# Reading an antibody interface on COX assembly mitochondrial protein

## The target and its helical site

The target is COX assembly mitochondrial protein from Cricetidae, a small helical protein that helps build cytochrome c oxidase; the sequence shown may be only one domain of it.

Target sequence: MALDPAEQHLRHVEKDVLIPKIMREKARERCAEQVEDFTRCCKDSGILMVVKCRKENSALKDCLTAYYNDPAFYEECKLEYLKEREEFRKTGVPTKKRLQKLPTSM

The binder is an antibody Fv, a heavy-chain and a light-chain variable domain. Residues are numbered sequentially along each chain shown, not by an antibody scheme.

Starting design: VH: QVQLVQSGGGLVKPGGSLRLSCAASGFFFFLYAMSWIRQAPGKGLEWVSDINSSGSSKEYADFVKGRLTISRDNVKNSMYLHMNSLRVEDTAVYYCARIGLEDSVWGQGTLVTVSA VL: EIVMTQSPGTLSLSPGETATLSCRASQMVDDFEVAWYQQRRGQAPRLLIYGASSRATDTPDRFRGSGSGTDFILTISRLEPEDFAVYYCQYYKDYGYTFGQGTKLEIK

A model of the two together, with the target as the first chain:
Amino acid sequence: MALDPAEQHLRHVEKDVLIPKIMREKARERCAEQVEDFTRCCKDSGILMVVKCRKENSALKDCLTAYYNDPAFYEECKLEYLKEREEFRKTGVPTKKRLQKLPTSM
Amino acid sequence: QVQLVQSGGGLVKPGGSLRLSCAASGFFFFLYAMSWIRQAPGKGLEWVSDINSSGSSKEYADFVKGRLTISRDNVKNSMYLHMNSLRVEDTAVYYCARIGLEDSVWGQGTLVTVSA
Amino acid sequence: EIVMTQSPGTLSLSPGETATLSCRASQMVDDFEVAWYQQRRGQAPRLLIYGASSRATDTPDRFRGSGSGTDFILTISRLEPEDFAVYYCQYYKDYGYTFGQGTKLEIK
């Protein structure tokens, strides 16, 4: 019995959609410098951003990958999700973060 | 920009096999879970299978368990559905999709016809 | 197992009218995980409404989602010709997705 009891109660949509959404949001915050650099490059380059912003894209991808593969980061995001789920079960009101949009390309 | 392009499919006899492909572009594919959803001619949408972002967790609808296998290649930004032991009732348009909470991205659909 | 049951099966209306489509869950669900999809003839489905009432990107404001708990409604005001399509509700409660069986909105 190696699994966390709370994890044993997670639905597949929670594991595959909802927790990863929190992870992308938090990773974007943790990689804010790389997000700013990539965003600035894209704004400066317009349609040429695919060519001109490869360095910035790679830096952002690497930063996001490091967090996404980090087990401690996953557990942090899972715990945040579980807190939000428990609050929703008590109040019936979803949290703002669960409805917040992410850029479709990130 | 954000796009899923499907390939594969076609006509196959009962008991046969096919592999469907779904190529992603315009987003960081490796960060997303992916799905296959099918639609028999004139019928509604039916979930087939999910795969998490790393490919370490896979789920299947009961009606396809043991016959269909989902996989992904995060280097090639592609997802696959390996279909074996096909039956006439598997005839449908198969869609790959990135189904999120706030958005969804769908491929164009691939027709699979299973007929004697 | 959560079942999403849509009604009516077919709704025949004219452009300019208002359509009301119902989706009922077999038990209490999280509104946050309820979505509506549109599928026009020959096309892939398209997300219209998420979180029971929030419009997805590019969803016209004439599409309004409402309801909570077990009863969810999609209201389409001032019907346009492109709105005559099939509509599905969806839920993530259990493993995979649960789609309703669809409501066909057709021209009278």

Everything here, structures and outcomes alike, was computed; none of it was measured in an assay. Binder residues are labelled heavy-chain or light-chain below, and the others belong to the target.

The site is built mostly from two target helical stretches, roughly His12 to Glu25 and Asn57 to Tyr68. It mixes greasy residues (Val13, Val17, Leu18, Leu60, Leu64) with basic ones (Arg11, Lys21, Arg24, Lys61). In the starting design, heavy-chain CDR-H1 lay over the second stretch and reached Arg24, CDR-H3 met Leu18 and Lys21, and the light chain covered the end near Arg11, His12 and Val13.

## CDR-H1 and its neighbors over the helices

The first variant carried heavy-chain F28I/L31F. Relative to the starting design, the pair seemed to disfavor complex formation strongly, according to the prediction, so the reference did not change. Heavy-chain Phe28 had packed against target Asn57, Leu60, Lys61, Leu64 and Met106, while heavy-chain Leu31 had packed on Arg24 and Tyr68 and hydrogen-bonded to both through its backbone. Neither replacement could be placed with confidence. Isoleucine lacks phenylalanine's flat ring and may have covered the helix less well, but the two effects cannot be separated.

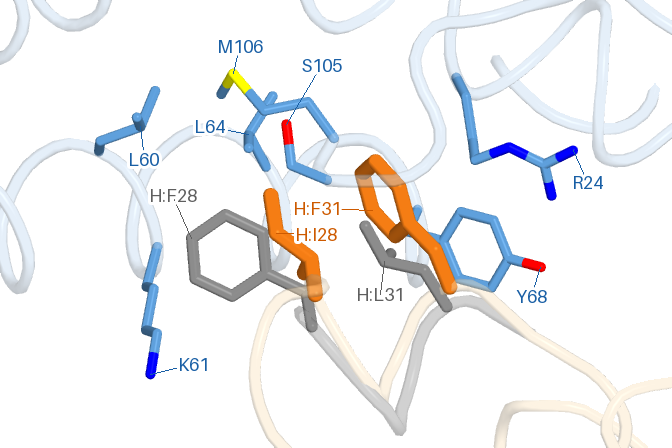
Heavy-chain F28I and L31F near target Arg24, Leu60, Leu64 and Tyr68, with old side chains in gray, new ones in orange and target residues in blue. Here and below, any dashes link polar atoms that lie close in one sampled model; the discussion ignores those that don't recur across predictions.

The next variant combined heavy-chain L31Q/L101Y. Against the reference, it won on predicted affinity and became the new reference. Heavy-chain Gln31 still packed on target Arg24 and Tyr68, keeping the backbone hydrogen bond to Arg24 but not the one to Tyr68. Heavy-chain Tyr101, in CDR-H3, packed on Leu18 as the leucine had. The whole pose shifted: heavy-chain Phe30 added Leu64 and Tyr68, and light-chain Asp30 formed a salt bridge with Arg11, while heavy-chain Val2 and Phe27 lost their contacts with Thr104 and Ser105. A polar glutamine may simply sit more comfortably beside charged Arg24, though the credit belongs to the pair.

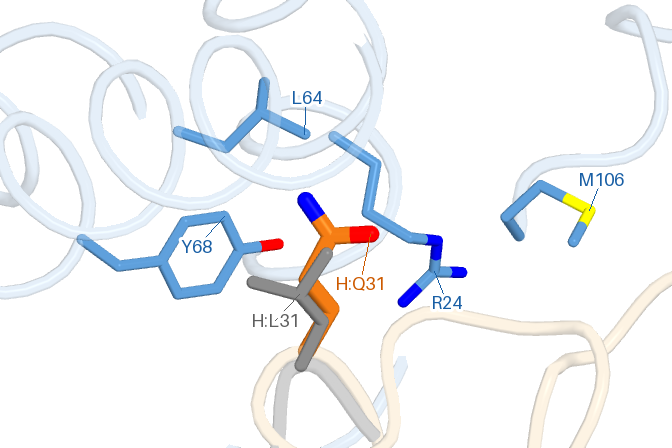
Heavy-chain L31Q beside target Arg24, Leu64, Tyr68 and Met106.

A triple variant followed: heavy-chain Y32F/N52Y with light-chain T57I. What these mutations did, basically, was reduce modelled binding by a wide margin, and none was kept. In the reference, heavy-chain Tyr32 packed on target Arg24 and hydrogen-bonded to it; Phe32 kept only the packing. In CDR-H2, heavy-chain Asn52 had packed on Asp16, whereas Tyr52 made only glancing contact with Lys15, Asp16, Pro20 and Tyr74. Light-chain position 57 was marginal in both versions, near Lys101. The loss of tyrosine's hydroxyl is a plausible contributor, but not an isolated one.

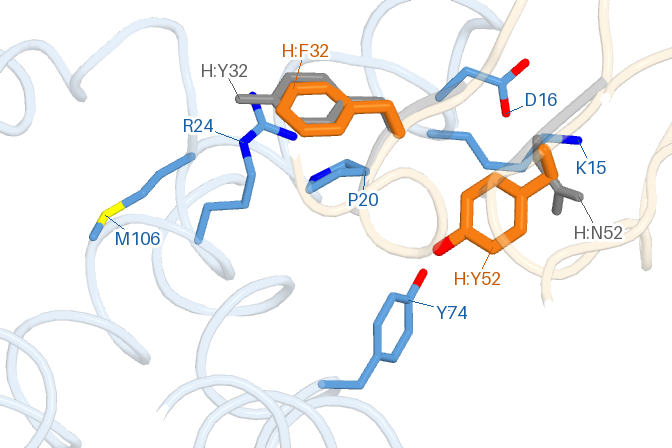
Heavy-chain Y32F and N52Y near target Asp16, Pro20, Arg24 and Tyr74.

Heavy-chain G100Q, in CDR-H3, was tested alone. The variant was predicted to lose affinity for the target, and glycine stayed in the reference. Gly100 had only brushed target Val17, Lys21 and Arg24. Gln100 formed a hydrogen bond to Arg24, and light-chain Tyr91 gained one to Arg11. On paper these are gains, so the contacts do not explain the result.

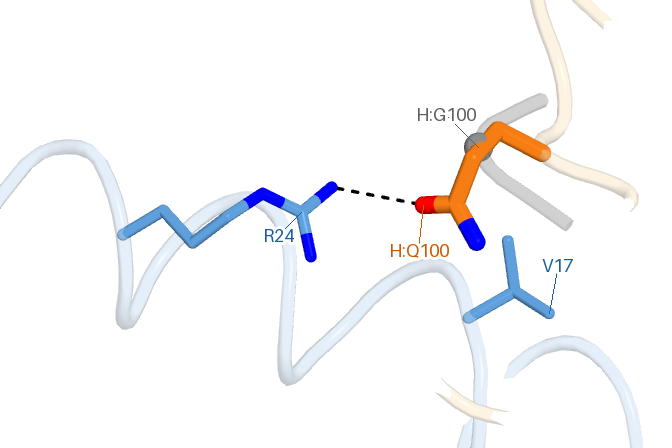
Heavy-chain G100Q near target Val17 and Arg24.

## Light-chain CDR-L1 beside Arg11 and Val13

Attention now moves to the light chain, where E33L was a single mutation in CDR-L1. Honestly, in the model, the mutant looked like an improvement, and it became the reference. Light-chain Glu33 had formed a salt bridge with target Arg11; Leu33 packed on Arg11 and Val13 instead. Light-chain Asp30 still paired with Arg11, and heavy-chain Gln1 gained a backbone hydrogen bond to Thr104. The likely benefit is a greasy side chain set against greasy Val13.

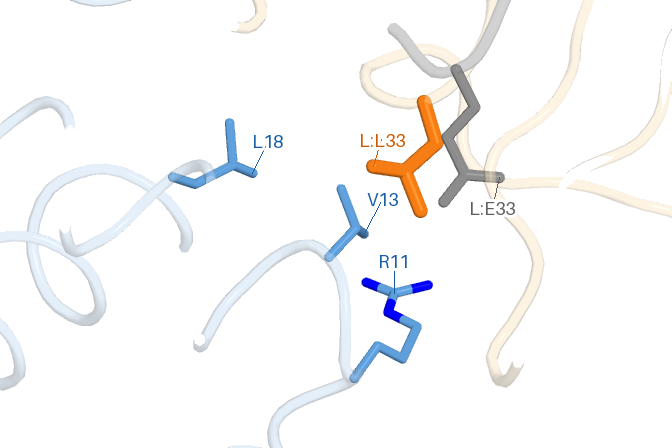
Light-chain E33L near target Arg11, Val13 and Leu18.

## The aromatic stretch of CDR-H1

Three CDR-H1 residues changed together in heavy-chain F28Y/F30L/Y32I. Relative to the reference, this combination seemed to disfavor complex formation markedly in the prediction, and it was set aside. Heavy-chain Phe28 had packed on target Leu60, Lys61, Leu64 and Leu102; Tyr28 packed on Lys61 and Met106. Heavy-chain Phe30 had covered Lys61, Leu64, Thr65 and Tyr68, but Leu30 held no steady contact. Heavy-chain Ile32 only grazed Arg24, without the former hydrogen bond. Replacing two aromatic rings with smaller aliphatic groups probably cost packing, though no single change can be blamed.

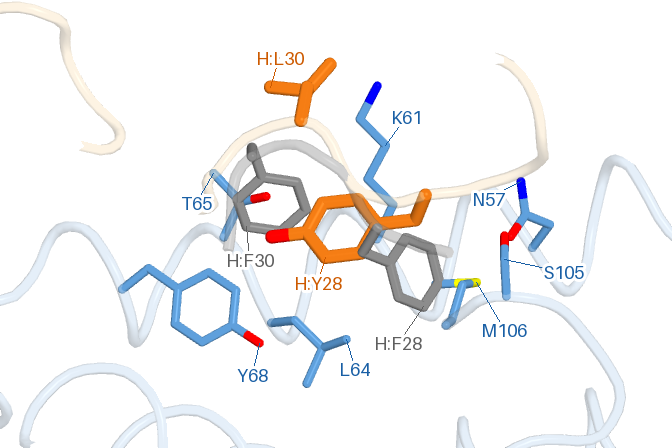
Heavy-chain F28Y and F30L over target Lys61, Leu64, Thr65 and Tyr68.

Heavy-chain F27V tested the neighboring residue by itself. Against the reference, the variant lost on predicted affinity, so phenylalanine remained. Phe27 had no steady target contact, and Val27 only skimmed Asn57 and Lys61. Farther away, heavy-chain Gln1 lost its hydrogen bond to Thr104 and light-chain Leu33 its packing on Arg11. Nothing at position 27 itself accounts for the drop.

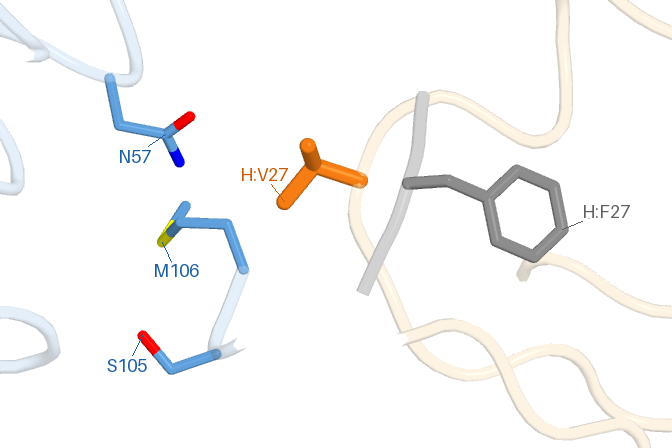
Heavy-chain F27V near target Asn57, Ser105 and Met106.

Heavy-chain G26P came with light-chain Y50F, a framework change. What the pair did, basically, was leave predicted binding about as it was, and the reference was retained. Heavy-chain Gly26 had barely met target Thr104; Pro26 packed on it and formed a backbone-to-backbone hydrogen bond with Ser105. Heavy-chain Phe28 also reached Ser105, but heavy-chain Gln1 lost its bond to Thr104. Light-chain position 50 had no steady contact either way. The gains and the loss at this edge may have roughly cancelled.

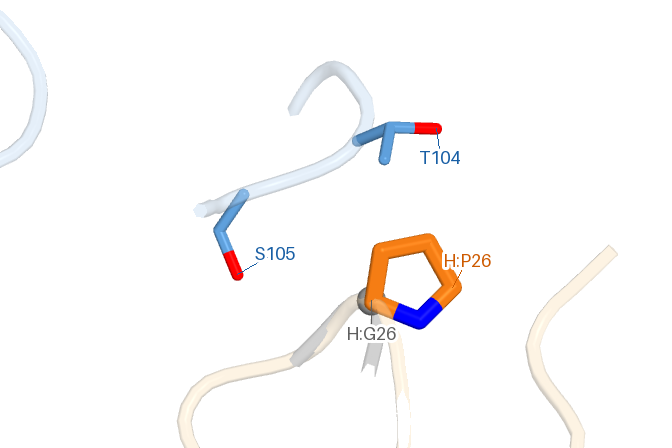
Heavy-chain G26P beside target Thr104 and Ser105.

## Charge at Arg11 and Lys21

Light-chain L33D placed an acid at the CDR-L1 position seen earlier. The variant was predicted to lose affinity for the target, and Leu33 stayed. Its packing on target Arg11 and Val13 gave way to a salt bridge between Asp33 and Arg11, while light-chain Asp30 lost its own salt bridge with the same arginine. Heavy-chain Gln1 also lost its bond to Thr104. The new charge pair probably replaced an existing one while giving up the contact with Val13.

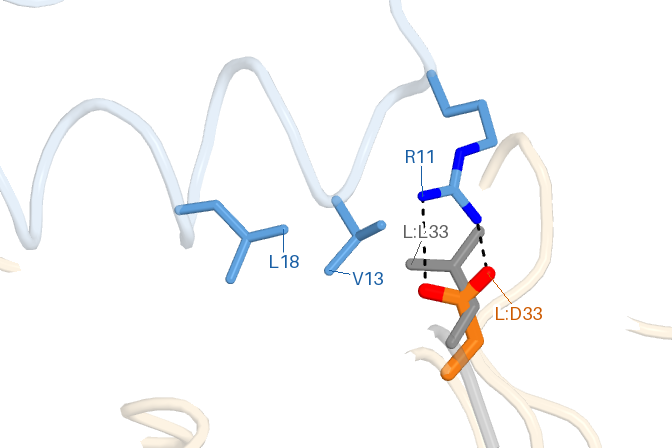
Light-chain L33D near target Arg11, Val13 and Leu18.

Heavy-chain F27I/E102D joined CDR-H1 and CDR-H3. Honestly, the double mutant looked like a step backward in the computed ranking, and neither change was adopted. Heavy-chain position 27 had no steady contact before or after. Heavy-chain Glu102 had both packed on target Lys21 and formed a salt bridge with it; Asp102 kept only the salt bridge. Elsewhere, heavy-chain Tyr32 lost its hydrogen bond to Arg24, Phe30 its packing on Leu64, and Ile99 its packing on Val17. Aspartate's shorter side chain may explain the lost packing on Lys21, but not necessarily the whole result.

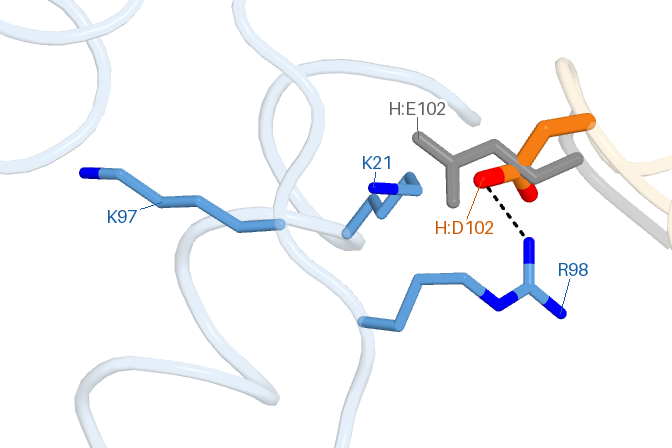
Heavy-chain E102D near target Lys21, Lys97 and Arg98.

## Both chains across the helical surface

The next variant joined heavy-chain F28L to light-chain D30P/Y92F. Relative to the reference, it seemed to disfavor complex formation severely, as modelled, and was not carried forward. Heavy-chain Leu28 barely reached target Leu64, where Phe28 had packed on four residues. Light-chain Pro30 only brushed Arg11, having no charge with which to keep Asp30's salt bridge. Light-chain Phe92, in CDR-L3, still packed on Val13 as tyrosine had. The first two changes look the more costly, but the trio hides their separate shares.

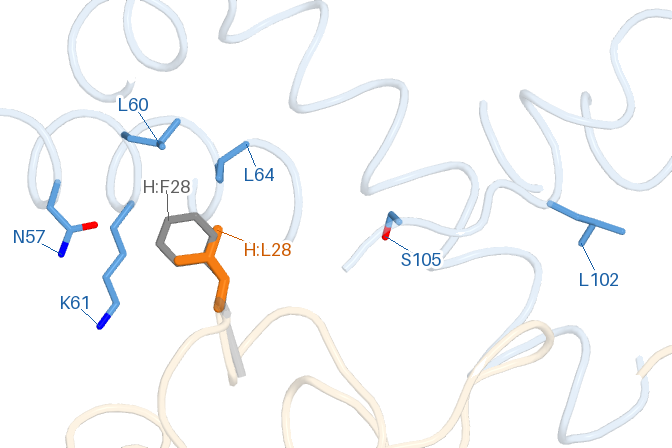
Heavy-chain F28L near target Leu60, Lys61, Leu64 and Leu102.

Heavy-chain Y32G changed one residue only. Against the reference, the variant lost heavily on predicted affinity, and Tyr32 was kept. Both the packing on target Arg24 and the hydrogen bond to it vanished, and heavy-chain Arg98 came close to Arg24, like charge facing like. Heavy-chain Phe30 and Ile99 also lost contacts, with Tyr68 and Val17. Glycine has no side chain to offer Arg24, which plausibly explains much of the fall.

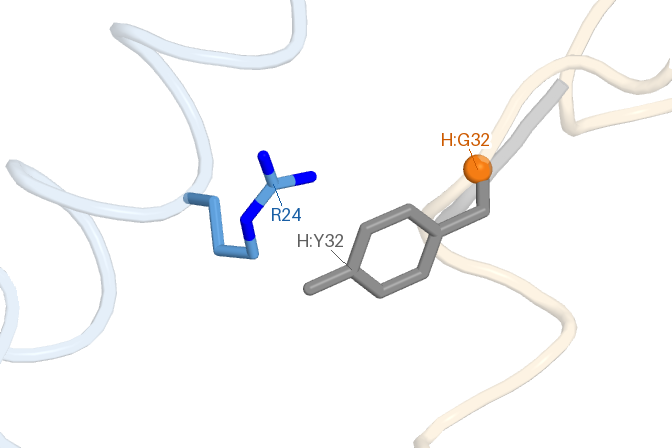
Heavy-chain Y32G beside target Arg24.

Charged residues entered three loops with heavy-chain F28E/N52E and light-chain F32R. What they did, basically, was reduce modelled binding drastically, leaving the reference in place. Heavy-chain Phe28 had packed on target Leu60, Lys61, Leu64 and Leu102, heavy-chain Asn52 on Asp16, and light-chain Phe32 on Leu18, Arg85 and Phe88. None of the new side chains had a trustworthy position. Putting charge where two aromatic rings had met greasy residues is a likely cost, though the shares remain unknown.

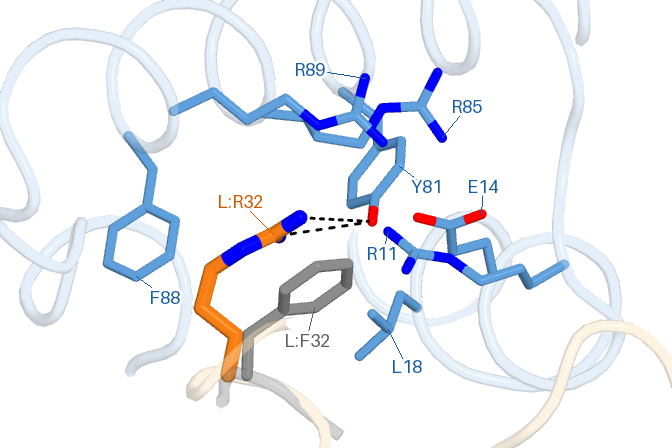
Light-chain F32R near target Leu18, Arg85 and Phe88.

## CDR-H2 and the edges of the paratope

Heavy-chain S53M/I99N was combined with light-chain Y92W. The variant was predicted to gain affinity for the target, and all three mutations entered the reference. Heavy-chain Ser53 had barely touched Tyr68; Met53 packed on Pro20, Met23 and Tyr68. Light-chain Trp92 kept Val13 and added Val17, which heavy-chain Asn99 now only grazed. Heavy-chain Gln31 gained a side-chain hydrogen bond to Tyr68, and light-chain Asp94 one to the backbone of His12, while light-chain Leu33 stopped packing on Arg11. The larger side chains at 53 and 92 probably buried more surface, but the gain belongs to the set.

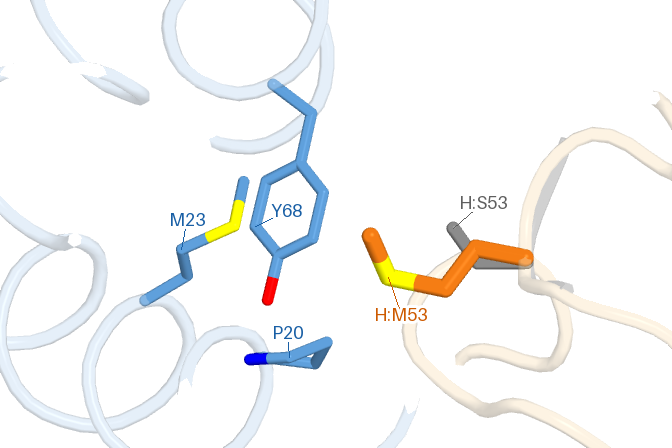
Heavy-chain S53M near target Pro20, Met23 and Tyr68.

Heavy-chain F28W/F30N was paired with light-chain K93I. Honestly, the mutant looked like a step backward by prediction, and the reference stood. Heavy-chain Trp28 kept target Leu60, Lys61 and Leu64 and added Ser105. Heavy-chain Asn30, however, barely touched Thr65, where Phe30 had also packed on Lys61, Leu64 and Tyr68. Heavy-chain Tyr32 lost its hydrogen bond to Arg24, and light-chain position 93 merely brushed Val13 throughout. Small, polar asparagine probably could not replace phenylalanine's packing, though it was not tested alone.

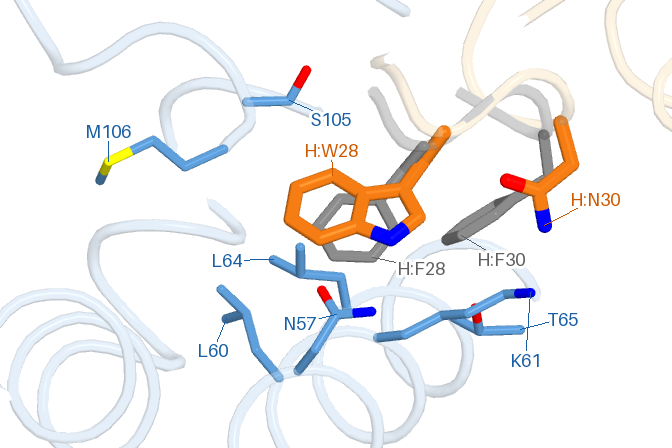
Heavy-chain F28W and F30N near target Leu60, Lys61, Leu64 and Thr65.

The overall best was therefore the S53M/I99N/Y92W variant, which also carried heavy-chain L31Q/L101Y and light-chain E33L. It was predicted to be far better than the starting design.

Final design: VH: QVQLVQSGGGLVKPGGSLRLSCAASGFFFFQYAMSWIRQAPGKGLEWVSDINMSGSSKEYADFVKGRLTISRDNVKNSMYLHMNSLRVEDTAVYYCARNGYEDSVWGQGTLVTVSA VL: EIVMTQSPGTLSLSPGETATLSCRASQMVDDFLVAWYQQRRGQAPRLLIYGASSRATDTPDRFRGSGSGTDFILTISRLEPEDFAVYYCQYWKDYGYTFGQGTKLEIK

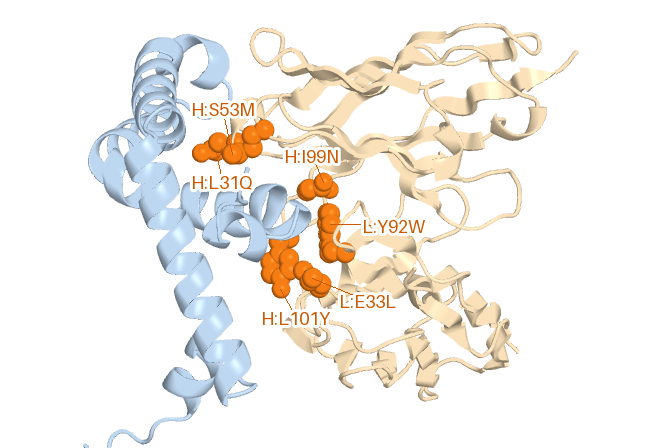
The whole final complex, with the target in pale blue, the binder in pale orange and the side chains that differ from the start as orange spheres.

## What this target wants from a binder

The predictions favor an aromatic CDR-H1 laid across target Leu60, Lys61, Leu64 and Tyr68. Heavy-chain Phe28 and Phe30 fill that role, and every variant that replaced either one fell back, though always alongside other changes. Heavy-chain Tyr32 has firmer support: glycine alone was very costly, and phenylalanine and isoleucine also appeared in losing combinations. It offers Arg24 both packing and a hydrogen bond. Glutamine at heavy-chain 31 fits beside Arg24 and Tyr68, on evidence shared with Tyr101.

On the light chain, position 33 favors leucine over either acid, the clearest lesson from single changes. Asp30 appears better placed to answer Arg11's charge. Bulky residues at heavy-chain 53 and light-chain 92 look useful against Pro20, Met23 and the two valines, although they were tested together. Glu102 suits Lys21, with aspartate looking weaker in a mixed test.

The predictions advise against charge at heavy-chain 28 or light-chain 32, and against trimming the CDR-H1 aromatics. They also favor leaving heavy-chain Gly100 and Phe27 alone, even though the contacts do not show why. An added hydrogen bond or salt bridge is no guarantee of a better design.